The target was a 3'-5' exonuclease from Lampyridae.

Target sequence: MEKMKLRSSGPLEPKKIKKEVVDVKTLPFLKYRGKVEYYNNSIDCAISCDKLLQLANKTSEDFVLGFDMEWPFSFQTGSGKTALIQIAPNLNTCYLYHVSTLTKIPVVLYELLSHSKVKIVGVNIKNDIHKLSRDFPGIDSLRIVNNCIDLRPMARSAEQALSSYSMEKLVNHFLNMQINKSKNVRNSKWDVVPLSKEQIEYAATDAYASLKLYLHLKDLQVDVKDEFIN

Starting nanobody (VHH), numbered sequentially along the chain: QVQLQESGGGLVQAGGSLRLSCAASGSIFDDNTMGWYRQAPGKQRELVAAIYRSGYKRYANSVKGRFTISRDNAANTVYLQMNSLKPEDTAVYYCNVRVFYSSIDSYEYWGQGTQVTVSS

Structure prediction before any mutation:
Amino acid sequence: MEKMKLRSSGPLEPKKIKKEVVDVKTLPFLKYRGKVEYYNNSIDCAISCDKLLQLANKTSEDFVLGFDMEWPFSFQTGSGKTALIQIAPNLNTCYLYHVSTLTKIPVVLYELLSHSKVKIVGVNIKNDIHKLSRDFPGIDSLRIVNNCIDLRPMARSAEQALSSYSMEKLVNHFLNMQINKSKNVRNSKWDVVPLSKEQIEYAATDAYASLKLYLHLKDLQVDVKDEFIN
Amino acid sequence: QVQLQESGGGLVQAGGSLRLSCAASGSIFDDNTMGWYRQAPGKQRELVAAIYRSGYKRYANSVKGRFTISRDNAANTVYLQMNSLKPEDTAVYYCNVRVFYSSIDSYEYWGQGTQVTVSS
């Protein structure tokens, strides 16, 4: 007696598929070309964050910020204290808060990140928030973690077949661009004031990319909401 | 403010082809999505195809392999090449542009529509 039902047999001859040939090395580099507002002291950071907080207070919609952080690293001492916080509130403006010399994060920055209307978006972003809370006093990471949007689940919902969901792969697949991951800049001294031109461009591009990916992925969801009827 | 001008609709026999065009005038932020929707009599509007500034494309399953969306970013113009047309493709086709500056500052624009009629 062999009873075995299994009928997942597809066609014996699979349908021929035209493979789309995409060589990542031929893609243009994603570079942020908008306005950068670079601040390296507590007062200027606080004034800047207050403008964003006022927008958050006025909106009826979620105010989503592209977010990233930088810190120095050495093999002897490991990861250093958070040196830079990057915020992109729109695709034309990026704020760089160079906090390496501060003993406290400005209260307004904490209020912005924990605001009920604010979301912050990036790849693996909750780990960054936990590091921020370890590096500076007075930050309750639990208040901010609920505001985090990780791009990876969003991207997985839109495209299940990616080999990984790193920022680089997301930019390749969804934006048809490459992102510069120069080890010289990535491993640079982020705590030295002022930042170099290369550091500023690198850091702003990462926060910008996070917001750009979010808006793209959200837009894909809008098409579903406009309702198909067949 | 943005204005959309559609062209290329008309009457065509089954198996034939048409090319729709839609030009966006006015100031458009570079990061936008352009697309085509259609509405047949007695039915709700449905997505036909969308294309992002990056060239990333989406198609409804009913048109995949027959329709091709493309865009000219310098001219802010989107095209829909419709091949192997069927009577069930008969509808009013609407151009759509979505522009996102931020999560709280975004806009959506619709064209007036162009009639496509596919006869047997």

All structures and binding outcomes described here were computed, and none was measured.

The first design carried two substitutions in the binder's CDR3, I to L at position 104 and S to I at position 106. Together they produced tighter predicted binding. I104 had rested against target E61 and F63, and L104 kept both while also reaching T59. Position 106 made no lasting contact as either residue. Elsewhere, binder Y52 gained a hydrogen bond to target D219. Leucine branches farther from the backbone than isoleucine and may have fitted this patch better, but neither substitution was tested alone. The design became the current lead, with both carried forward.

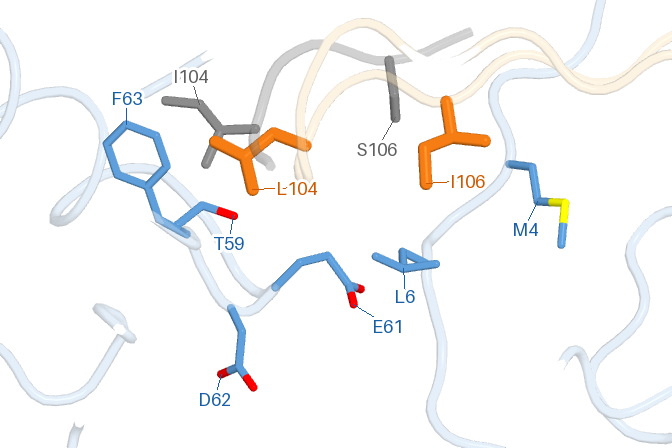
I to L at position 104 and S to I at position 106, with old side chains in gray, new ones in orange and target residues, including T59, E61 and F63, in blue. In every panel, a dashed line is a polar contact in that particular model; the discussion ignores those that don't recur across predictions.

With F to L at position 100 in CDR3, the binder was predicted to perform on a par with the current lead. F100 had touched only target D219, whereas L100 also met L215 and H216 on the same helix. Binder D31 gained a hydrogen bond to target H216, and binder Y56 reached target I17. However, binder Y52 and Y56 both came away from target H216, and Y52 lost its hydrogen bond to target D219. The gains and losses may have cancelled, and F100 was retained.

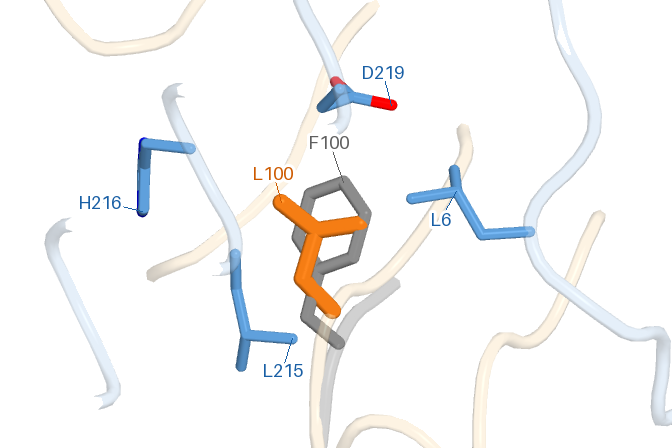
F to L at position 100, with target L6, L215, H216 and D219.

Carrying F to Y at position 100 and Y to L at position 101, the modelled complex appeared about as stable as the current lead. Binder Y100 added target L215 to the existing D219 contact, and the pose shifted. Like Y101 before it, binder L101 lay against target N90 and N92 and formed a backbone-to-backbone hydrogen bond with L91, against which it now also packed. Leucine seemed able to stand in for the aromatic ring along this target loop, but neither substitution was kept.

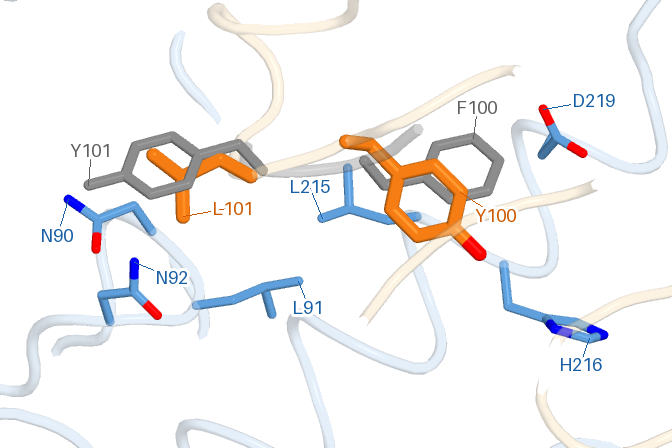
F to Y at position 100 and Y to L at position 101, with target N90, L91, N92, L215, H216 and D219.

S to L at position 102 probably impaired binding severely, according to the prediction. The small CDR3 serine had sat against target N90, and with leucine there the binder could not be placed reliably. A lack of room beside the target loop was a plausible cause. The current lead was unchanged.

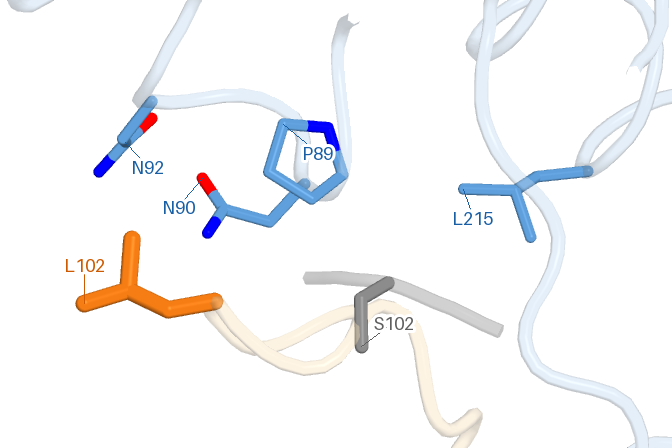
S to L at position 102, laid onto the earlier design's pose, with target P89, N90, N92 and L215.

Computationally, the binder carrying N to T at position 96 bound less favorably than the current lead. Neither residue, at the base of CDR3, was in sustained contact with the target. The pose nevertheless moved, and binder S54 lost its backbone hydrogen bond to target N176. An indirect effect on loop positioning was possible, though the contacts did not establish one. N96 stayed.

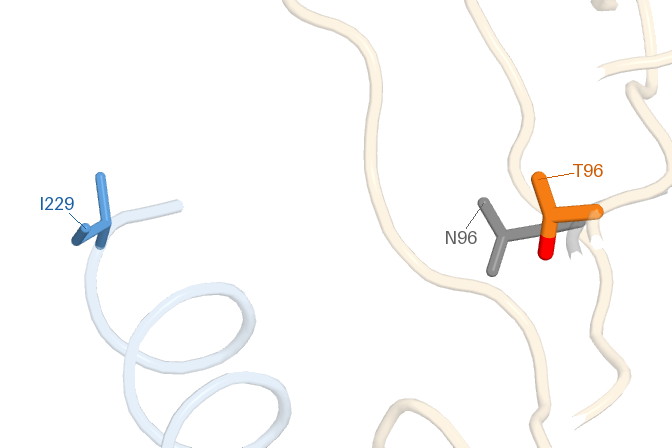
N to T at position 96, with target I229.

Introduced into CDR3, Y to S at position 101 gave a predicted affinity that was badly compromised. Y101 had covered target N90 and N92 while its backbone bonded to that of target L91. The serine design yielded no dependable pose and was dropped. Since leucine had been tolerated here alongside Y100, the position seemed to need a sizeable side chain for packing, though not necessarily a ring.

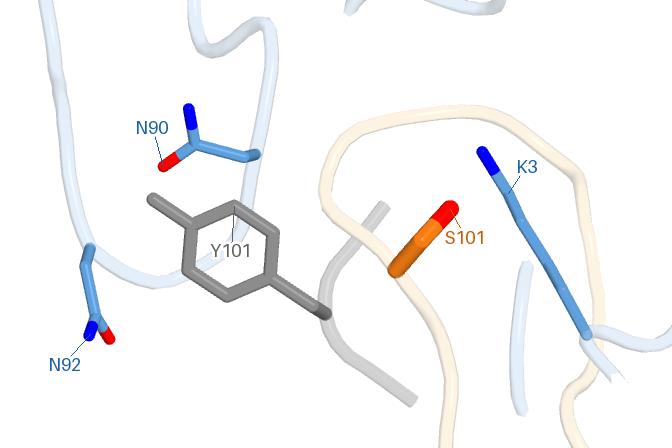
Y to S at position 101, superimposed on the earlier design's pose, with target K3, N90 and N92.

The next design combined S to R at position 103 with Y to Q at position 107, both in CDR3, and produced far weaker predicted binding. S103 had nestled against target V64 and hydrogen-bonded to the backbone of target D62 and V64, whereas Y107 had no regular partner. No credible bound arrangement emerged for the pair. A long, charged arginine would struggle to reproduce serine's close approach to a backbone, but the change at 107 could also have contributed. Both were discarded.

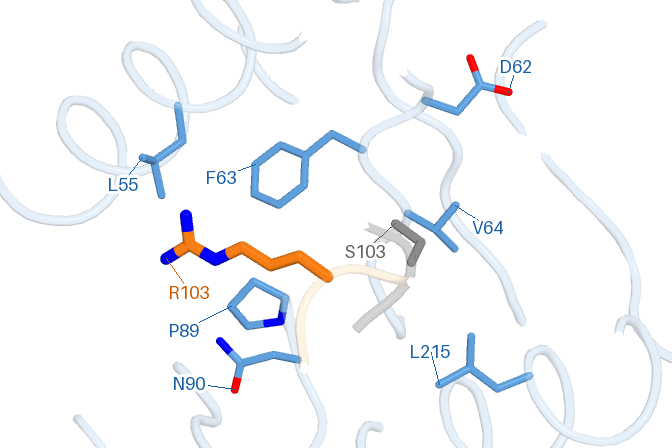
S to R at position 103, with target residues including D62, F63 and V64.

Against the target, the form with G to Q at position 55 and E to H at position 108 was predicted to do about as well as the current lead. In CDR2, G55 had only grazed target N176, and Q55 held no persistent contact. In CDR3, H108 reached target N230, where E108 had engaged nothing consistently. The binder also repositioned, so that its Y37 hydrogen-bonded to target E227, its R98 formed a salt bridge with the same residue, and its R45 met target F228. These additions near the target's C-terminus brought no net predicted benefit, and neither substitution was adopted.

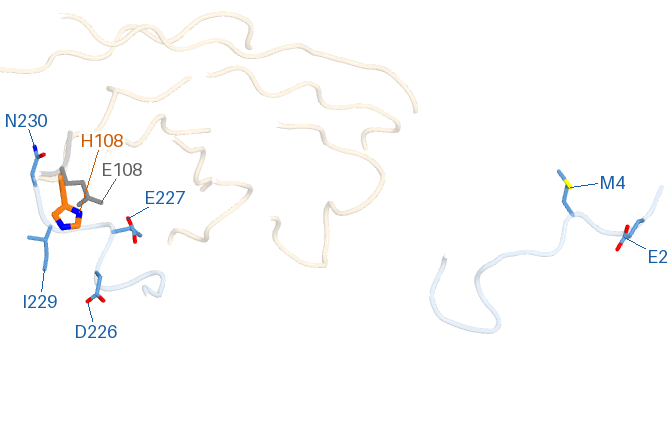
E to H at position 108, with target residues including D226, E227, I229 and N230.

With D to W at position 31 in CDR1, the modelled complex appeared less stable than the current lead. D31 had packed against target L91 and formed a salt bridge with target K212, and W31 maintained neither interaction. The hydrogen bond from binder Y52 to target D219 also disappeared, as did the contact of binder Y56 with target H216. The bulky indole could not replace the charge pairing and may have been too large to settle there. The substitution was rejected.

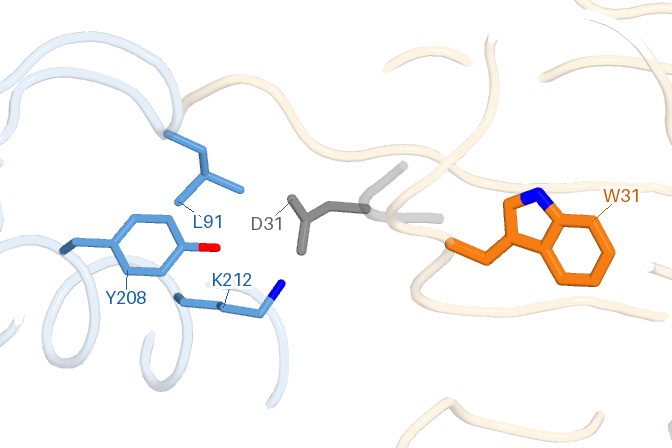
D to W at position 31, with target L91, Y208 and K212.

D to H at position 31 probably improved binding, as modelled. H31 preserved the contact with target L91 and replaced the salt bridge to target K212 with both packing and a hydrogen bond. Binder Y101, meanwhile, lost its packing against target N90 and N92. Taken with the tryptophan result, this suggested that a compact polar ring suited the site and that a negative charge was not required. This design became the current lead, adding H31 to L104 and I106.

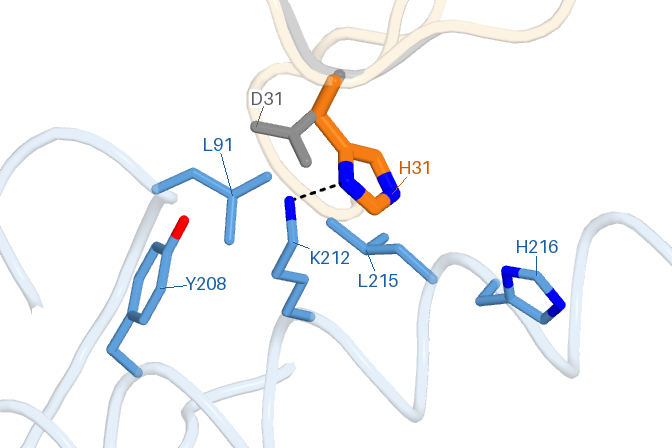
D to H at position 31, with target L91, Y208, K212, L215 and H216.

In the computation, the binder carrying R to K at position 98 bound comparably to the current lead. Both CDR3 side chains formed salt bridges with target D219 and D223. The pose shifted, and binder R58 came to rest against target D223. Either positive residue appeared adequate for this acidic patch, and R98 was retained.

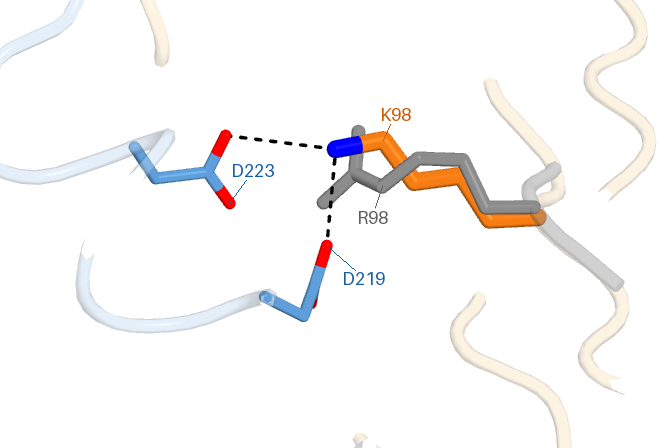
R to K at position 98, with target D219 and D223.

Placed in CDR3, S to Q at position 102 gave a sharply reduced predicted affinity. Where S102 had fitted against target N90, the glutamine design had no trustworthy placement, and it was set aside. Polar glutamine had now fared as poorly as nonpolar leucine, which pointed to size as the likely constraint.

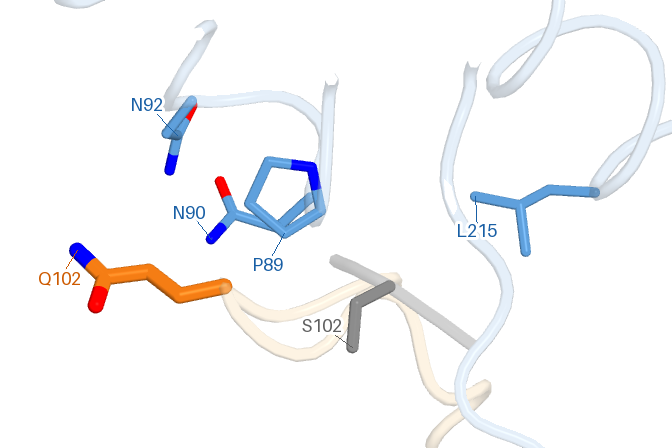
S to Q at position 102, overlaid on the earlier design's pose, with target P89, N90, N92 and L215.

What R to D at position 53 produced was tighter predicted binding. In CDR2, R53 had lacked a stable target partner, whereas D53 formed a salt bridge with target K212. The pose adjusted, and binder H31 gained packing against target Y208. Reversing the charge plausibly turned an unfavorable approach to the lysine into an attraction, giving it the acidic partner it had lacked since binder D31 was replaced. D53 was kept, and the design became the current lead.

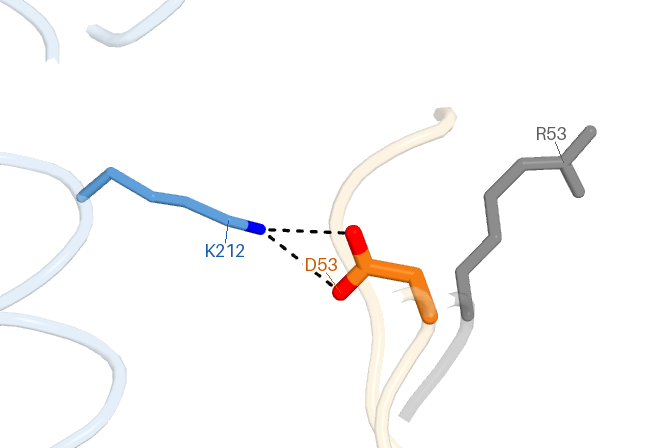
R to D at position 53, with target K212.

The form with I to L at position 28 was predicted to perform about level with the current lead. Neither CDR1 residue engaged the target steadily, consistent with a conservative exchange away from the interface. I28 was retained.

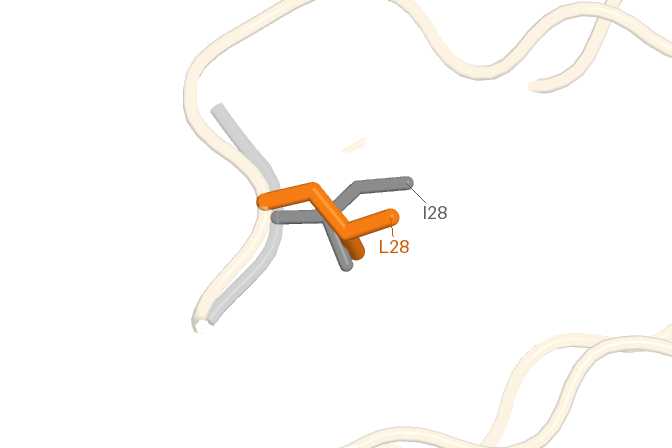
I to L at position 28, with no target residue close enough to be drawn.

The best design overall combined D to H at position 31, R to D at position 53, I to L at position 104 and S to I at position 106. It was predicted to bind far better than the starting nanobody, and its interface was modelled with confidence.

Final sequence: QVQLQESGGGLVQAGGSLRLSCAASGSIFDHNTMGWYRQAPGKQRELVAAIYDSGYKRYANSVKGRFTISRDNAANTVYLQMNSLKPEDTAVYYCNVRVFYSSLDIYEYWGQGTQVTVSS

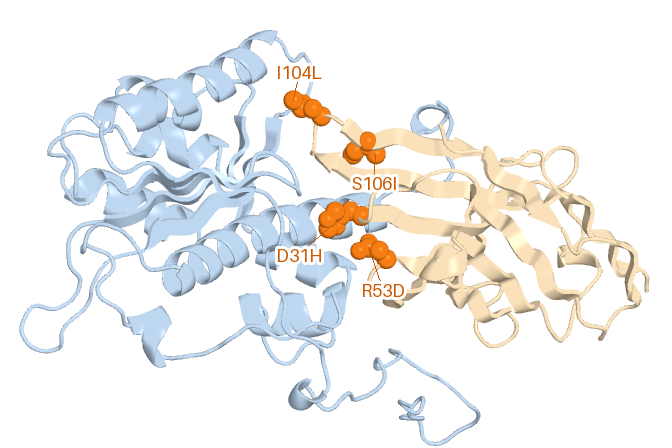
The whole final complex, with the target in pale blue, the binder in pale orange and side chains that differ from the start as orange spheres.

The predictions favored a binder whose CDR3 fitted closely against two target segments, T59 to V64 and N90 to N92. That meant a substantial side chain at binder position 101, tyrosine or possibly leucine, followed by a small serine at 102. Binder S103 supplied hydrogen bonds to the target backbone, and binder L104 covered target T59, E61 and F63, although its benefit was seen only together with I106.

Along the target helix, the predictions favored complementary polar and charged groups. Target K212 was best served by histidine at binder position 31 and aspartate at 53. Target D219 paired with a positive residue at binder position 98, accepted hydrogen bonds from binder T33 and Y52, and lay against position 100, where F, L and Y were tolerated. In CDR2, the rings of Y52 and Y56 covered target H216 and L220, S54 held target F174 to N176, and R58 paired with target D223, though none of these four positions was varied.

The changes to avoid, on these predictions, were larger side chains at binder position 102, serine at 101, tryptophan at 31, threonine at 96, and arginine at 103 combined with glutamine at 107. Extra contacts with the target's C-terminal tail offered no clear advantage, and the favored designs kept the close CDR3 fit while adding well-matched partners for target K212.